# Reading an antibody interface on ketohydroxyglutarate aldolase

The target is ketohydroxyglutarate aldolase from Cyanophyceae, or possibly one domain of it. The site spans several strands, their adjoining loops and a neighbouring helix, and the binder is an antibody Fv.

Target sequence: MSDEQVQHIIVTVDDRNISVIPSIVAALESAGMKVEQVLPVIGIVTGEVSQSKLEELKSVPGVASVEIDRQMRAI

Starting Fv: VH: QVQLVQSGAEVKKPGSSVKVSCKASGYTFTNDYISWVRQAPGQGLEYLGIINPRYGNPNYNEKFKGRVTITADKSTSTAYMELSSLRSEDTAVYYCARYTVRPRSGDYGLDVWGQGTMVTVSS VL: DVVMTQSPLSLPVTLGQPASISCRSSQSLTDSLGFTYLYWFQQRPGQSPRRLIYEGSNRASGVPDRFSGSGSGTDFTLKISRVEAEDVGVYYCMQNLTWPITFGQGTKLEIK

Structure prediction before any mutation:
Amino acid sequence: MSDEQVQHIIVTVDDRNISVIPSIVAALESAGMKVEQVLPVIGIVTGEVSQSKLEELKSVPGVASVEIDRQMRAI
Amino acid sequence: QVQLVQSGAEVKKPGSSVKVSCKASGYTFTNDYISWVRQAPGQGLEYLGIINPRYGNPNYNEKFKGRVTITADKSTSTAYMELSSLRSEDTAVYYCARYTVRPRSGDYGLDVWGQGTMVTVSS
Amino acid sequence: DVVMTQSPLSLPVTLGQPASISCRSSQSLTDSLGFTYLYWFQQRPGQSPRRLIYEGSNRASGVPDRFSGSGSGTDFTLKISRVEAEDVGVYYCMQNLTWPITFGQGTKLEIK
């Protein structure tokens, strides 16, 4: 099964966990996310993940949401 | 094509309020944050706050707590910054800027700035 | 608040010569994961600021390759390899690690 669809994603960190973003980033990387940018002042972590691992990222403690960035201006 | 167009210059008396608008075009307004930054004449840049237009939740620089209100109107793709109880030291050019979180080829952060709005506070 | 200190505040440069601007922060802008929370902006006379460098060393789209950023921890440098007339303006460093976001006081680059 070649199902390696890479998604560009935006992860929002729960407001209560902004101070521990480095730990959350480590957990996201362990769950398969390739982290590209951390924006701690607004609680955002961006990067890439395979489609098959997307739901696992939503279960990482301290993650409030995971949103797919689909090149919305090019659509 | 991405543009932030601000409202025109204003002259205000101490103790009054000013509300500056920032109309966005050329991108999906709810996809990125809008920041407000000011620059007093001959001085550097100072951050006022930032808003996520999708949810309307602002964060403010504590220095301005109680005096600044930042809002966004999704129906008009326009952000607003209101500063109350104006003082002479609030005389500055006020900028809005897009704080992008959806990078293309590494374009994170304050990538597009409005033209600035001069606010003069004098008696 | 994180204090950002730029040096020099005034930088006269001969056309075609290199320029170097220093920015120091009151706390490290490099975290345990190796990310750097330092940006550089250019403000030409009468214009809005323009982003040059993000994350310490990455050039923003449309920025000429004569601009480069380097550094880590509390010490950062913006370099212009060959100054052109259009480079006149004020340069600001900015940190986005800790709220509120703060800027350096600016470095005015002039052609002498």
């Amino acid at each position: 099964m070649s199902d390696e669809q890479v998604q560009h994603i935006i992860v929002t960190v729960d407001d209560r966990n902004i101070s521990v973003i480095p730990s959350i980033v480590a957990a996201l990387e362990s769950a398969g996310m390739k982290v590209e940018q951390v924006l701690p002042v607004i609680g955002i972590v961006t990067g890439e993940v395979s489609q098959s691992k997307l739901e696992e990222l939503k279960s990482v403690p301290g993650v409030a949401s995971v949103e797919i960035d689909r090149q919305m201006r090019a659509i | 094509q991405v543009q932030l167009v601000q409202s025109g210059a204003e002259v205000k008396k101490p103790g009054s309020s000013v509300k500056v608008s920032c109309k966005a075009s050329g991108y999906t307004f709810t996809n990125d944050y809008i920041s407000w930054v000011r620059q007093a004449p001959g001085q550097g840049l100072e951050y006022l706050g930032i808003i996520n237009p999708r949810y309307g939740n602002p964060n403010y620089n504590e220095k301005f707590k109680g005096r600044v209100t930042i809002t966004a109107d999704k129906s008009t793709s326009t952000a607003y910054m209101e500063l109350s109880s104006l003082r002479s030291e609030d005389t500055a050019v006020y900028y809005c800027a897009r704080y992008t979180v959806r990078p293309r080829s590494g374009d994170y952060g304050l990538d597009v700035w409005g033209q600035g709005t001069m606010v003069t506070v004098s008696s | 608040d994180v204090v950002m200190t730029q040096s020099p505040l005034s930088l006269p440069v001969t056309l075609g010569q290199p320029a170097s601007i220093s920015c120091r922060s009151s706390q490290s802008l490099t975290d345990s994961l190796g990310f750097t929370y330092l940006y550089w902006f250019q403000q030409r006379p009468g214009q809005s600021p323009r982003r040059l460098i993000y994350e310490g060393s990455n050039r923003a789209s449309g920025v000429p390759d004569r601009f480069s950023g380097s550094g880590s921890g509390t010490d950062f440098t913006l370099k212009i390899s060959r100054v052109e007339a259009e480079d006149v303006g004020v340069y600001y460093c900015m940190q986005n690690l800790t709220w509120p976001i703060t800027f350096g006081q600016g470095t005015k680059l002039e052609i002498k």

Every structure and outcome here is a computational prediction, with no assay behind it. Numbering is sequential along each chain, not by an antibody scheme.

At the start, the light chain lies against the target's helix and its Val35 to Val41 stretch. The heavy chain covers target Leu39 and Ile42 and forms salt bridges to Glu67. Each mutant is made from the current lead, the best design so far, and compared with it.

## Along the strand and loop from target Val35 to Ile42

Does light-chain Trp99→Gln leave the antibody binding better or worse than the starting design? Better, the prediction says, and this mutant becomes the current lead. In CDR-L3, tryptophan only grazes target Val41, whereas glutamine rests against it and hydrogen-bonds to its backbone. Heavy-chain Tyr99 also reaches Val41. The benefit may come more from shedding a bulky ring than from the new bond.

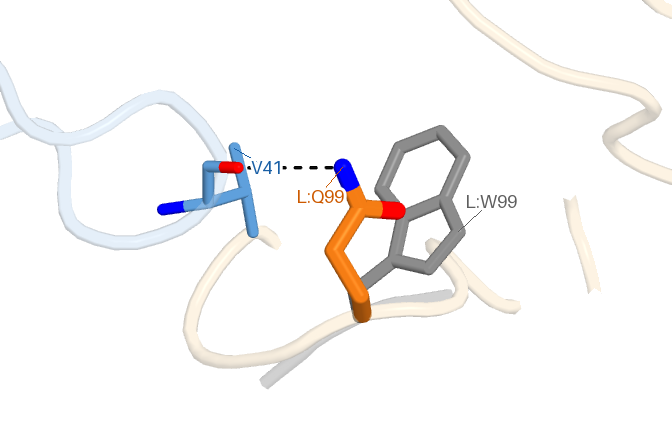
Light-chain Trp99→Gln beside target Val41, with the old side chain gray, the new one orange and the target blue. Dashes in these pictures mark polar contacts in a single prediction; only those that persist from model to model count as bonds in the text.

Does light-chain Phe35→Arg affect binding? It seems to: predicted binding weakens sharply. The CDR-L1 ring lies along target Val35, Glu36, Gln37 and Val38, while arginine keeps only Val38. A flexible, charged chain is probably a poor substitute for a flat face against this strand.

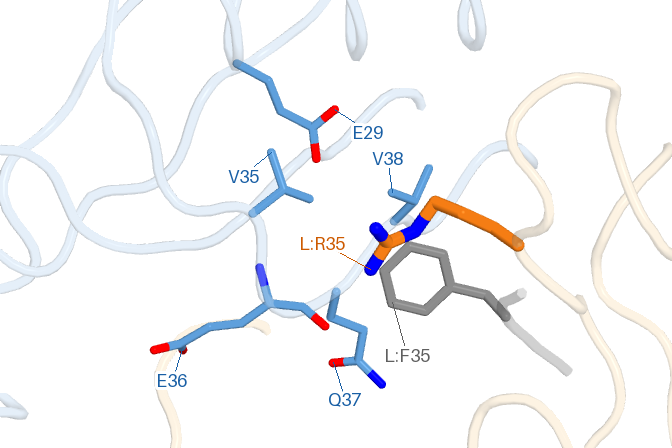
Light-chain Phe35→Arg with target Glu29 and Val35 through Val38.

Does heavy-chain Val101→Tyr improve the fit? No, modelled binding is far worse. Valine in CDR-H3 nestles against target Leu39 and Ile44. Tyrosine may be too large for that hydrophobic spot, but the mutant cannot be placed reliably, so its contacts are unknown.

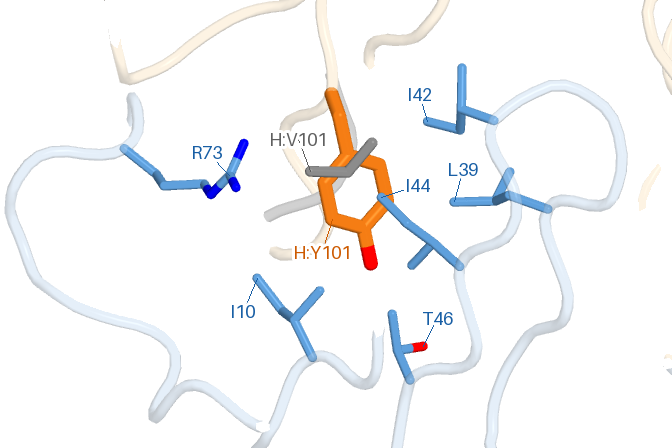
Heavy-chain Val101→Tyr with target Ile10, Leu39, Ile42 and Ile44.

Does the light-chain Phe35→Asn mutant bind less well than the current lead? Yes, it is predicted to. Asparagine hydrogen-bonds to the backbone of target Glu36 and touches Gln37, but gives up Val35 and Val38. Light-chain Tyr37 gains a backbone bond too, yet these polar gains apparently cannot replace the ring's coverage.

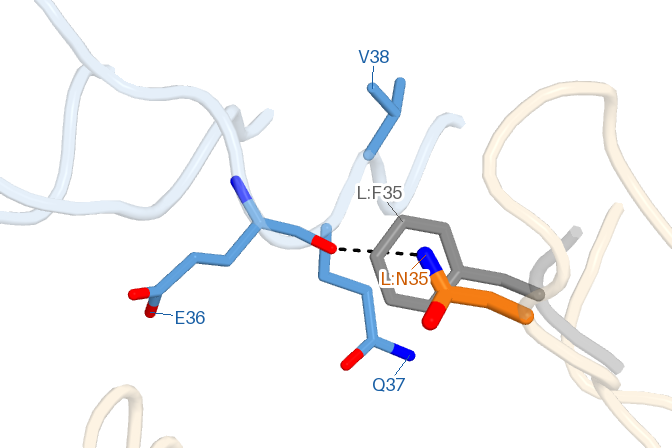
Light-chain Phe35→Asn near target Glu36, Gln37 and Val38, with the old binder laid onto the new pose.

Is binding better or worse with light-chain Leu97→Phe? Worse, as computed. This CDR-L3 leucine skims target Pro40 and Val41, and phenylalanine settles onto Pro40. Meanwhile heavy-chain Tyr99 loses target Val41 and light-chain Phe35 loses target Val35, suggesting that the ring disturbs its surroundings.

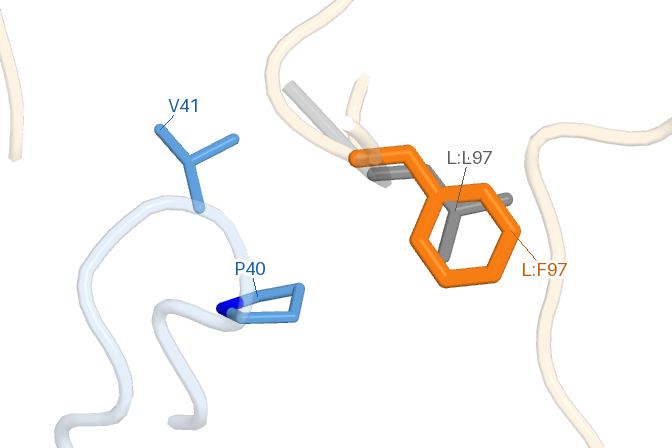
Light-chain Leu97→Phe beside target Pro40 and Val41.

Do heavy-chain Tyr33→Phe and Tyr108→Phe, with light-chain Asn96→Phe, make a difference? They seem to: expected binding falls steeply. Heavy-chain Phe33 in CDR-H1 adds target Ile44 to its Ile42 contact, and light-chain Phe96 in CDR-L3 meets target Leu39, Val41 and Ile42. But without its hydroxyl, heavy-chain residue 108 in CDR-H3 loses hydrogen bonds to target Glu36 and Thr46. That is one plausible cost, though the changes cannot be separated here.

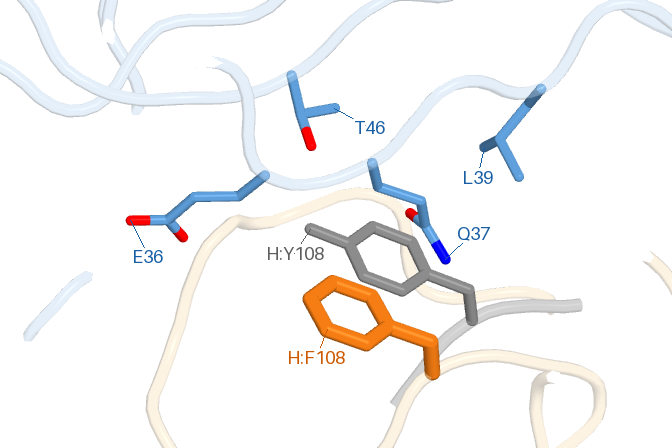
Heavy-chain Tyr108→Phe with target Glu36, Gln37, Leu39 and Thr46.

Does heavy-chain Tyr33→Pro, with light-chain Asn96→Ile and Gln99→Trp, improve complementarity? No, predicted binding worsens. Proline trades target Ile42 for Ile44, isoleucine presses on Leu39 and Val41, and tryptophan here keeps the Val41 backbone bond. Heavy-chain Tyr99 moves from target Val41 and Ile42 to Leu39, so poorer coverage of the loop may contribute.

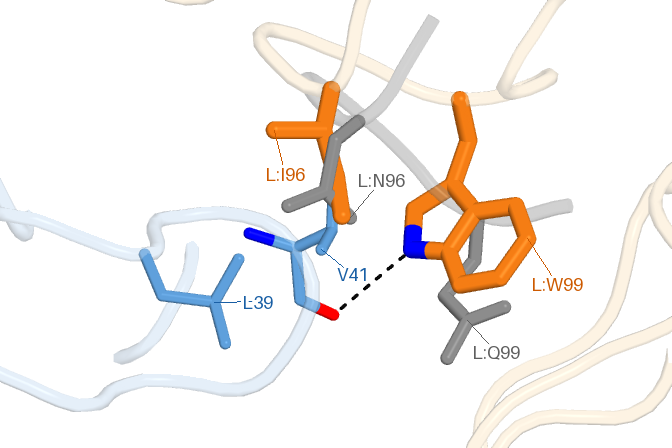
Light-chain Asn96→Ile and Gln99→Trp near target Leu39 and Val41.

Does the mutant carrying only light-chain Asn96→Phe bind less well? Yes, far less well in the model. Like asparagine, the ring scarcely reaches the target, but heavy-chain contacts rearrange: Val101 leaves target Ile44 and Arg102 leaves target Ile10. Bulk here may displace CDR-H3.

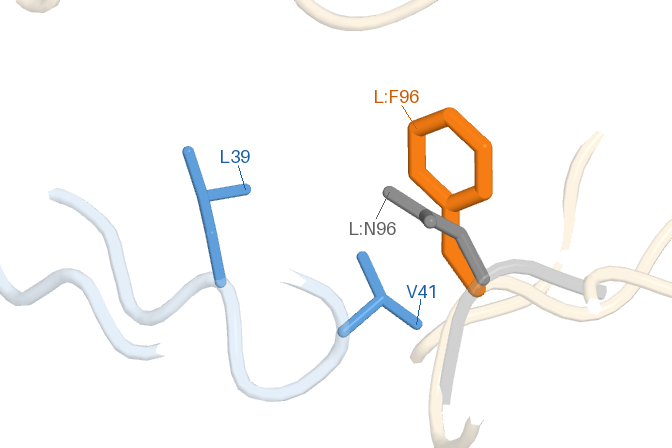
Light-chain Asn96→Phe near target Leu39 and Val41.

## The helix, the hydrophobic centre and their surroundings

Do heavy-chain Val101→Ile and light-chain Asp31→Phe and Ser32→Ile leave binding better or worse? Better, by prediction, and all three enter the current lead. Neither CDR-L1 position had a lasting contact. Now Phe31 covers target Ile18, Ile21, Pro22 and Pro40, and Ile32 meets target Pro22, Val25 and Val38. The pose shifts, with heavy-chain Ile101 keeping target Ile44 but not Leu39. Burying more nonpolar surface is a likely explanation, although the credit belongs to the set.

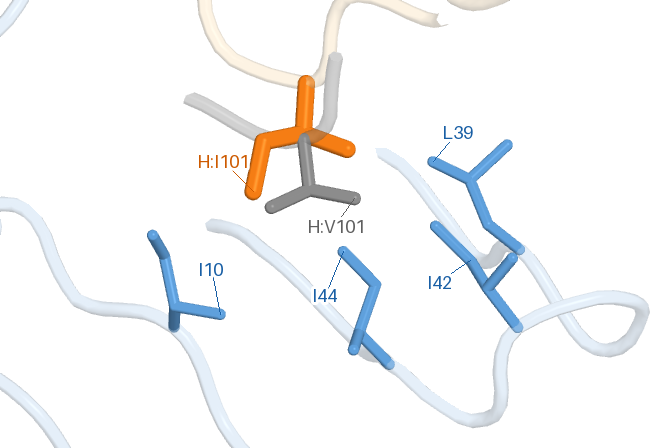
Heavy-chain Val101→Ile among target Ile10, Leu39, Ile42 and Ile44.

Is binding affected by heavy-chain Tyr33→Lys and Tyr99→Leu plus light-chain Asn96→Val? Apparently so: computed binding is much weaker. Lysine still touches target Ile42 but brings its positive charge near target Arg16. Leucine in CDR-H3 loses tyrosine's hold on target Val41 and Ile42, while valine picks up Leu39. Repulsion and looser packing could both contribute.

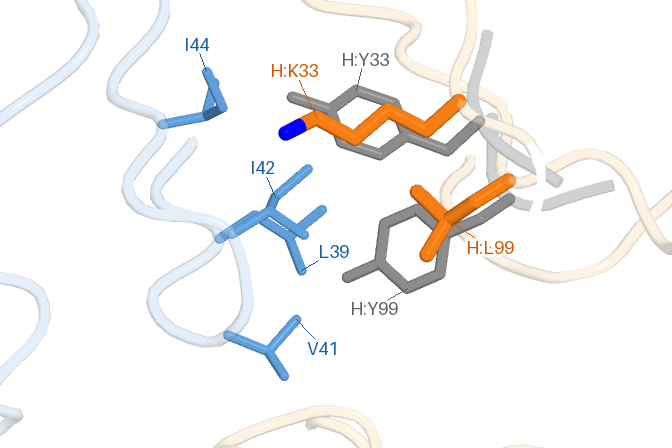
Heavy-chain Tyr99→Leu and Tyr33→Lys with target Leu39, Val41, Ile42 and Ile44.

Do heavy-chain Pro58→Ala, Ser105→Tyr and Gly109→Ala improve the fit? Yes, predicted binding improves, and this mutant becomes the current lead. Position 58 lies in CDR-H2 and the others in CDR-H3, and none touches the target consistently, before or after. Light-chain Leu33 gains target Glu29, while other light-chain contacts, including those to target Ile18, disappear. The contacts do not explain the gain.

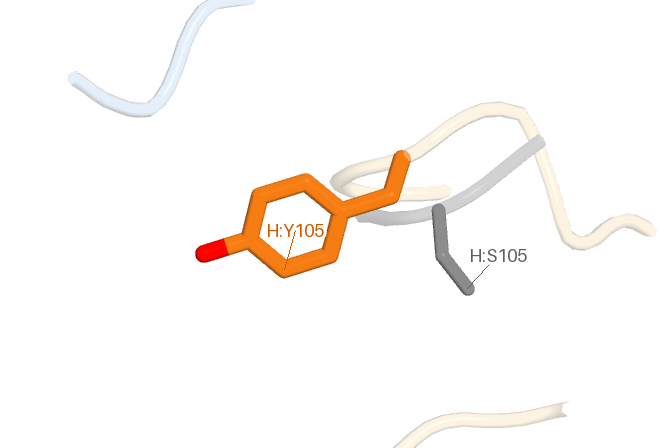
Heavy-chain Ser105→Tyr, with no target residue close enough to draw.

Does the light-chain Asn96→Asp mutant bind less well than the current lead? Yes, according to the model. Both side chains merely brush the target, yet heavy-chain Arg102 loses its salt bridge to target Glu67, and heavy-chain Tyr108 its bond to target Glu36. Since the size hardly changes, the added charge probably acts indirectly.

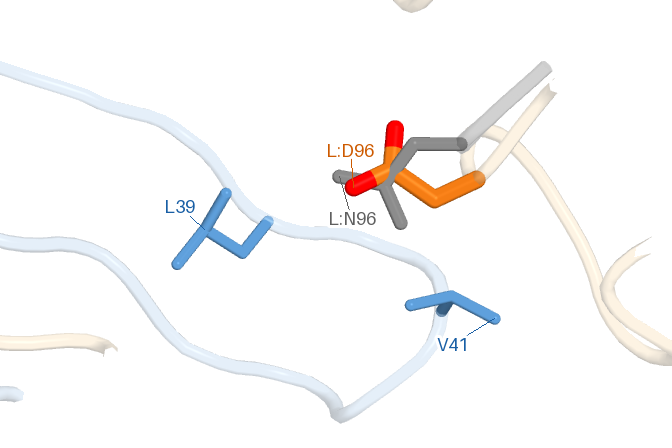
Light-chain Asn96→Asp near target Leu39 and Val41.

Is the antibody better or worse off with light-chain Phe31→Thr? Worse, in predicted binding. The ring spans target Ile21, Pro22 and Pro40, whereas threonine finds no stable contact, and neighbouring light-chain Ile32 loses target Val25 and Val38. A large nonpolar side chain seems to anchor CDR-L1 here.

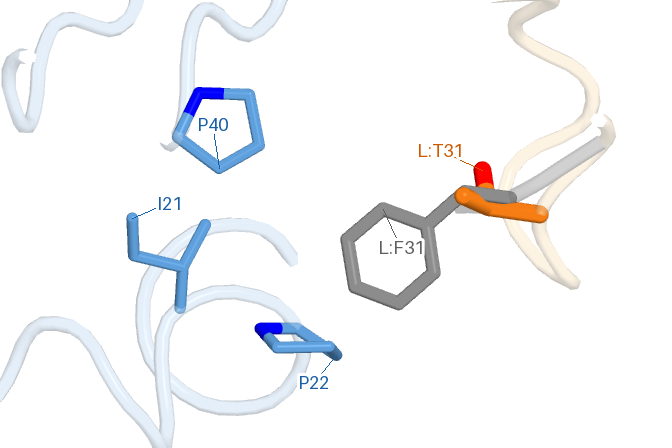
Light-chain Phe31→Thr with target Ile21, Pro22 and Pro40.

## CDR-H3, CDR-L3 and the edges of the site

Do heavy-chain Pro103→Trp and Tyr108→Val, with light-chain Gln99→Leu, alter binding? They appear to: modelled binding weakens. Proline touched target Met72, but tryptophan turns to Glu36, Gln37 and Thr46, the partners tyrosine vacates, and bonds to Glu36. Valine keeps only target Leu39, and leucine touches Val41 without a hydrogen bond. The tryptophan may be an incomplete stand-in, especially as heavy-chain Arg102 also loses target Ile10 and Glu67.

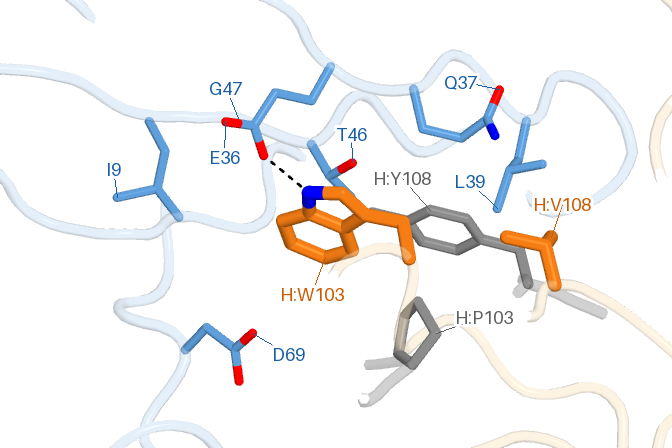
Heavy-chain Tyr108→Val and Pro103→Trp with target Glu36, Gln37, Leu39 and Thr46.

Is complementarity improved by heavy-chain Tyr99→Leu and Arg104→Ile with light-chain Ile32→Tyr? No, binding is predicted to be far worse. Each position gives something up: leucine loosens from target Ile42, isoleucine loses arginine's contact with target Ala74, and tyrosine stays on the helix but misses target Val38. The losses may add up, and none can be singled out.

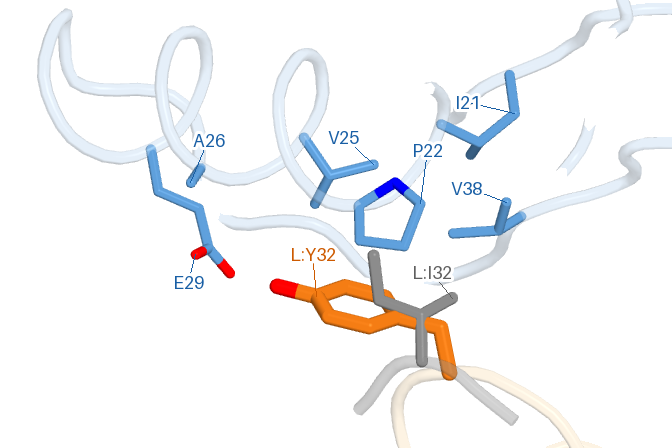
Light-chain Ile32→Tyr with target Pro22, Val25, Glu29 and Val38.

Does the light-chain Gln99→Gly mutant bind less well? No, about as well in the prediction, and the current lead keeps glutamine. Glycine forfeits the backbone bond and nearly all contact with target Val41, which suggests that these interactions contribute little overall.

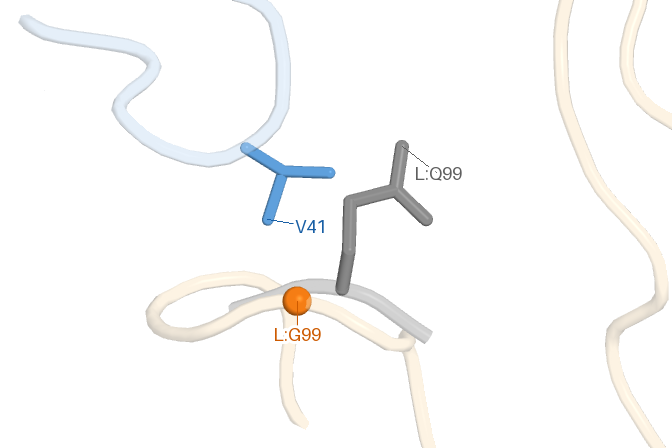
Light-chain Gln99→Gly beside target Val41.

Does heavy-chain Arg102→Gly leave binding better or worse? Worse, as modelled. Arginine lies against target Ile10 and pairs with Glu67 and Asp69, while glycine only grazes Gln71. This acidic edge probably rewards a long, positive side chain, and glycine may also loosen the loop.

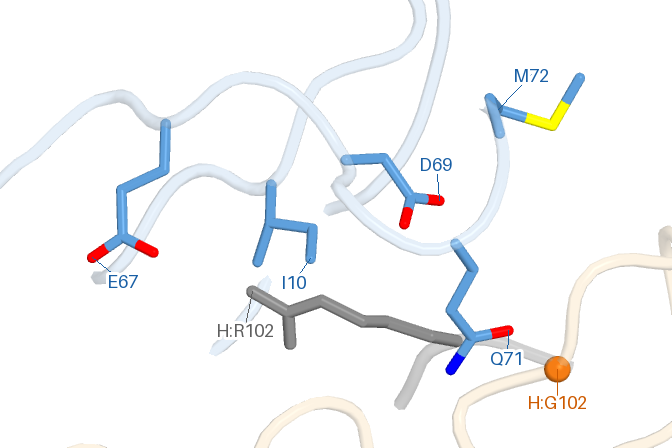
Heavy-chain Arg102→Gly with target Ile10, Glu67, Asp69 and Gln71.

## The interface as a whole

The best design carries light-chain Asp31→Phe, Ser32→Ile and Trp99→Gln, with heavy-chain Pro58→Ala, Val101→Ile, Ser105→Tyr and Gly109→Ala. It is predicted to bind far better than the start, through a confidently modelled interface.

Final Fv: VH: QVQLVQSGAEVKKPGSSVKVSCKASGYTFTNDYISWVRQAPGQGLEYLGIINPRYGNANYNEKFKGRVTITADKSTSTAYMELSSLRSEDTAVYYCARYTIRPRYGDYALDVWGQGTMVTVSS VL: DVVMTQSPLSLPVTLGQPASISCRSSQSLTFILGFTYLYWFQQRPGQSPRRLIYEGSNRASGVPDRFSGSGSGTDFTLKISRVEAEDVGVYYCMQNLTQPITFGQGTKLEIK

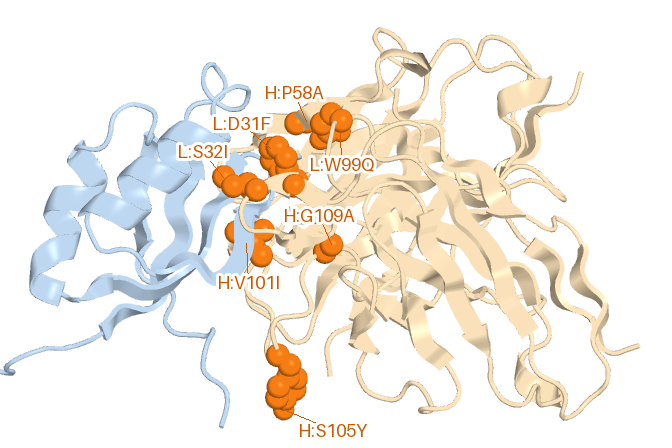
The final complex, with the target pale blue, the binder pale orange and side chains that differ from the start as orange spheres.

What does this target want from a binder? The predictions favor broad nonpolar coverage of its helix and adjacent strand, with aromatic rings at light-chain 31 and 35 and isoleucine at 32. Over target Ile42 and Ile44, they favor keeping heavy-chain Tyr33 and Tyr99, with a compact branched residue at 101. At the polar edges, they favor heavy-chain Arg102 against target Glu67 and Asp69, and heavy-chain Tyr108 bonded to target Glu36 and Thr46. The evidence for these tyrosines and for light-chain Ile32 comes only from combined changes.

Light-chain 99 accepts either glutamine or glycine, while light-chain 96 fares best as a small, neutral asparagine. The predictions argue against aromatic bulk at light-chain 96 and 97 or heavy-chain 101, against negative charge at light-chain 96, and against trading the ring at light-chain 35 for a charge or a hydrogen bond.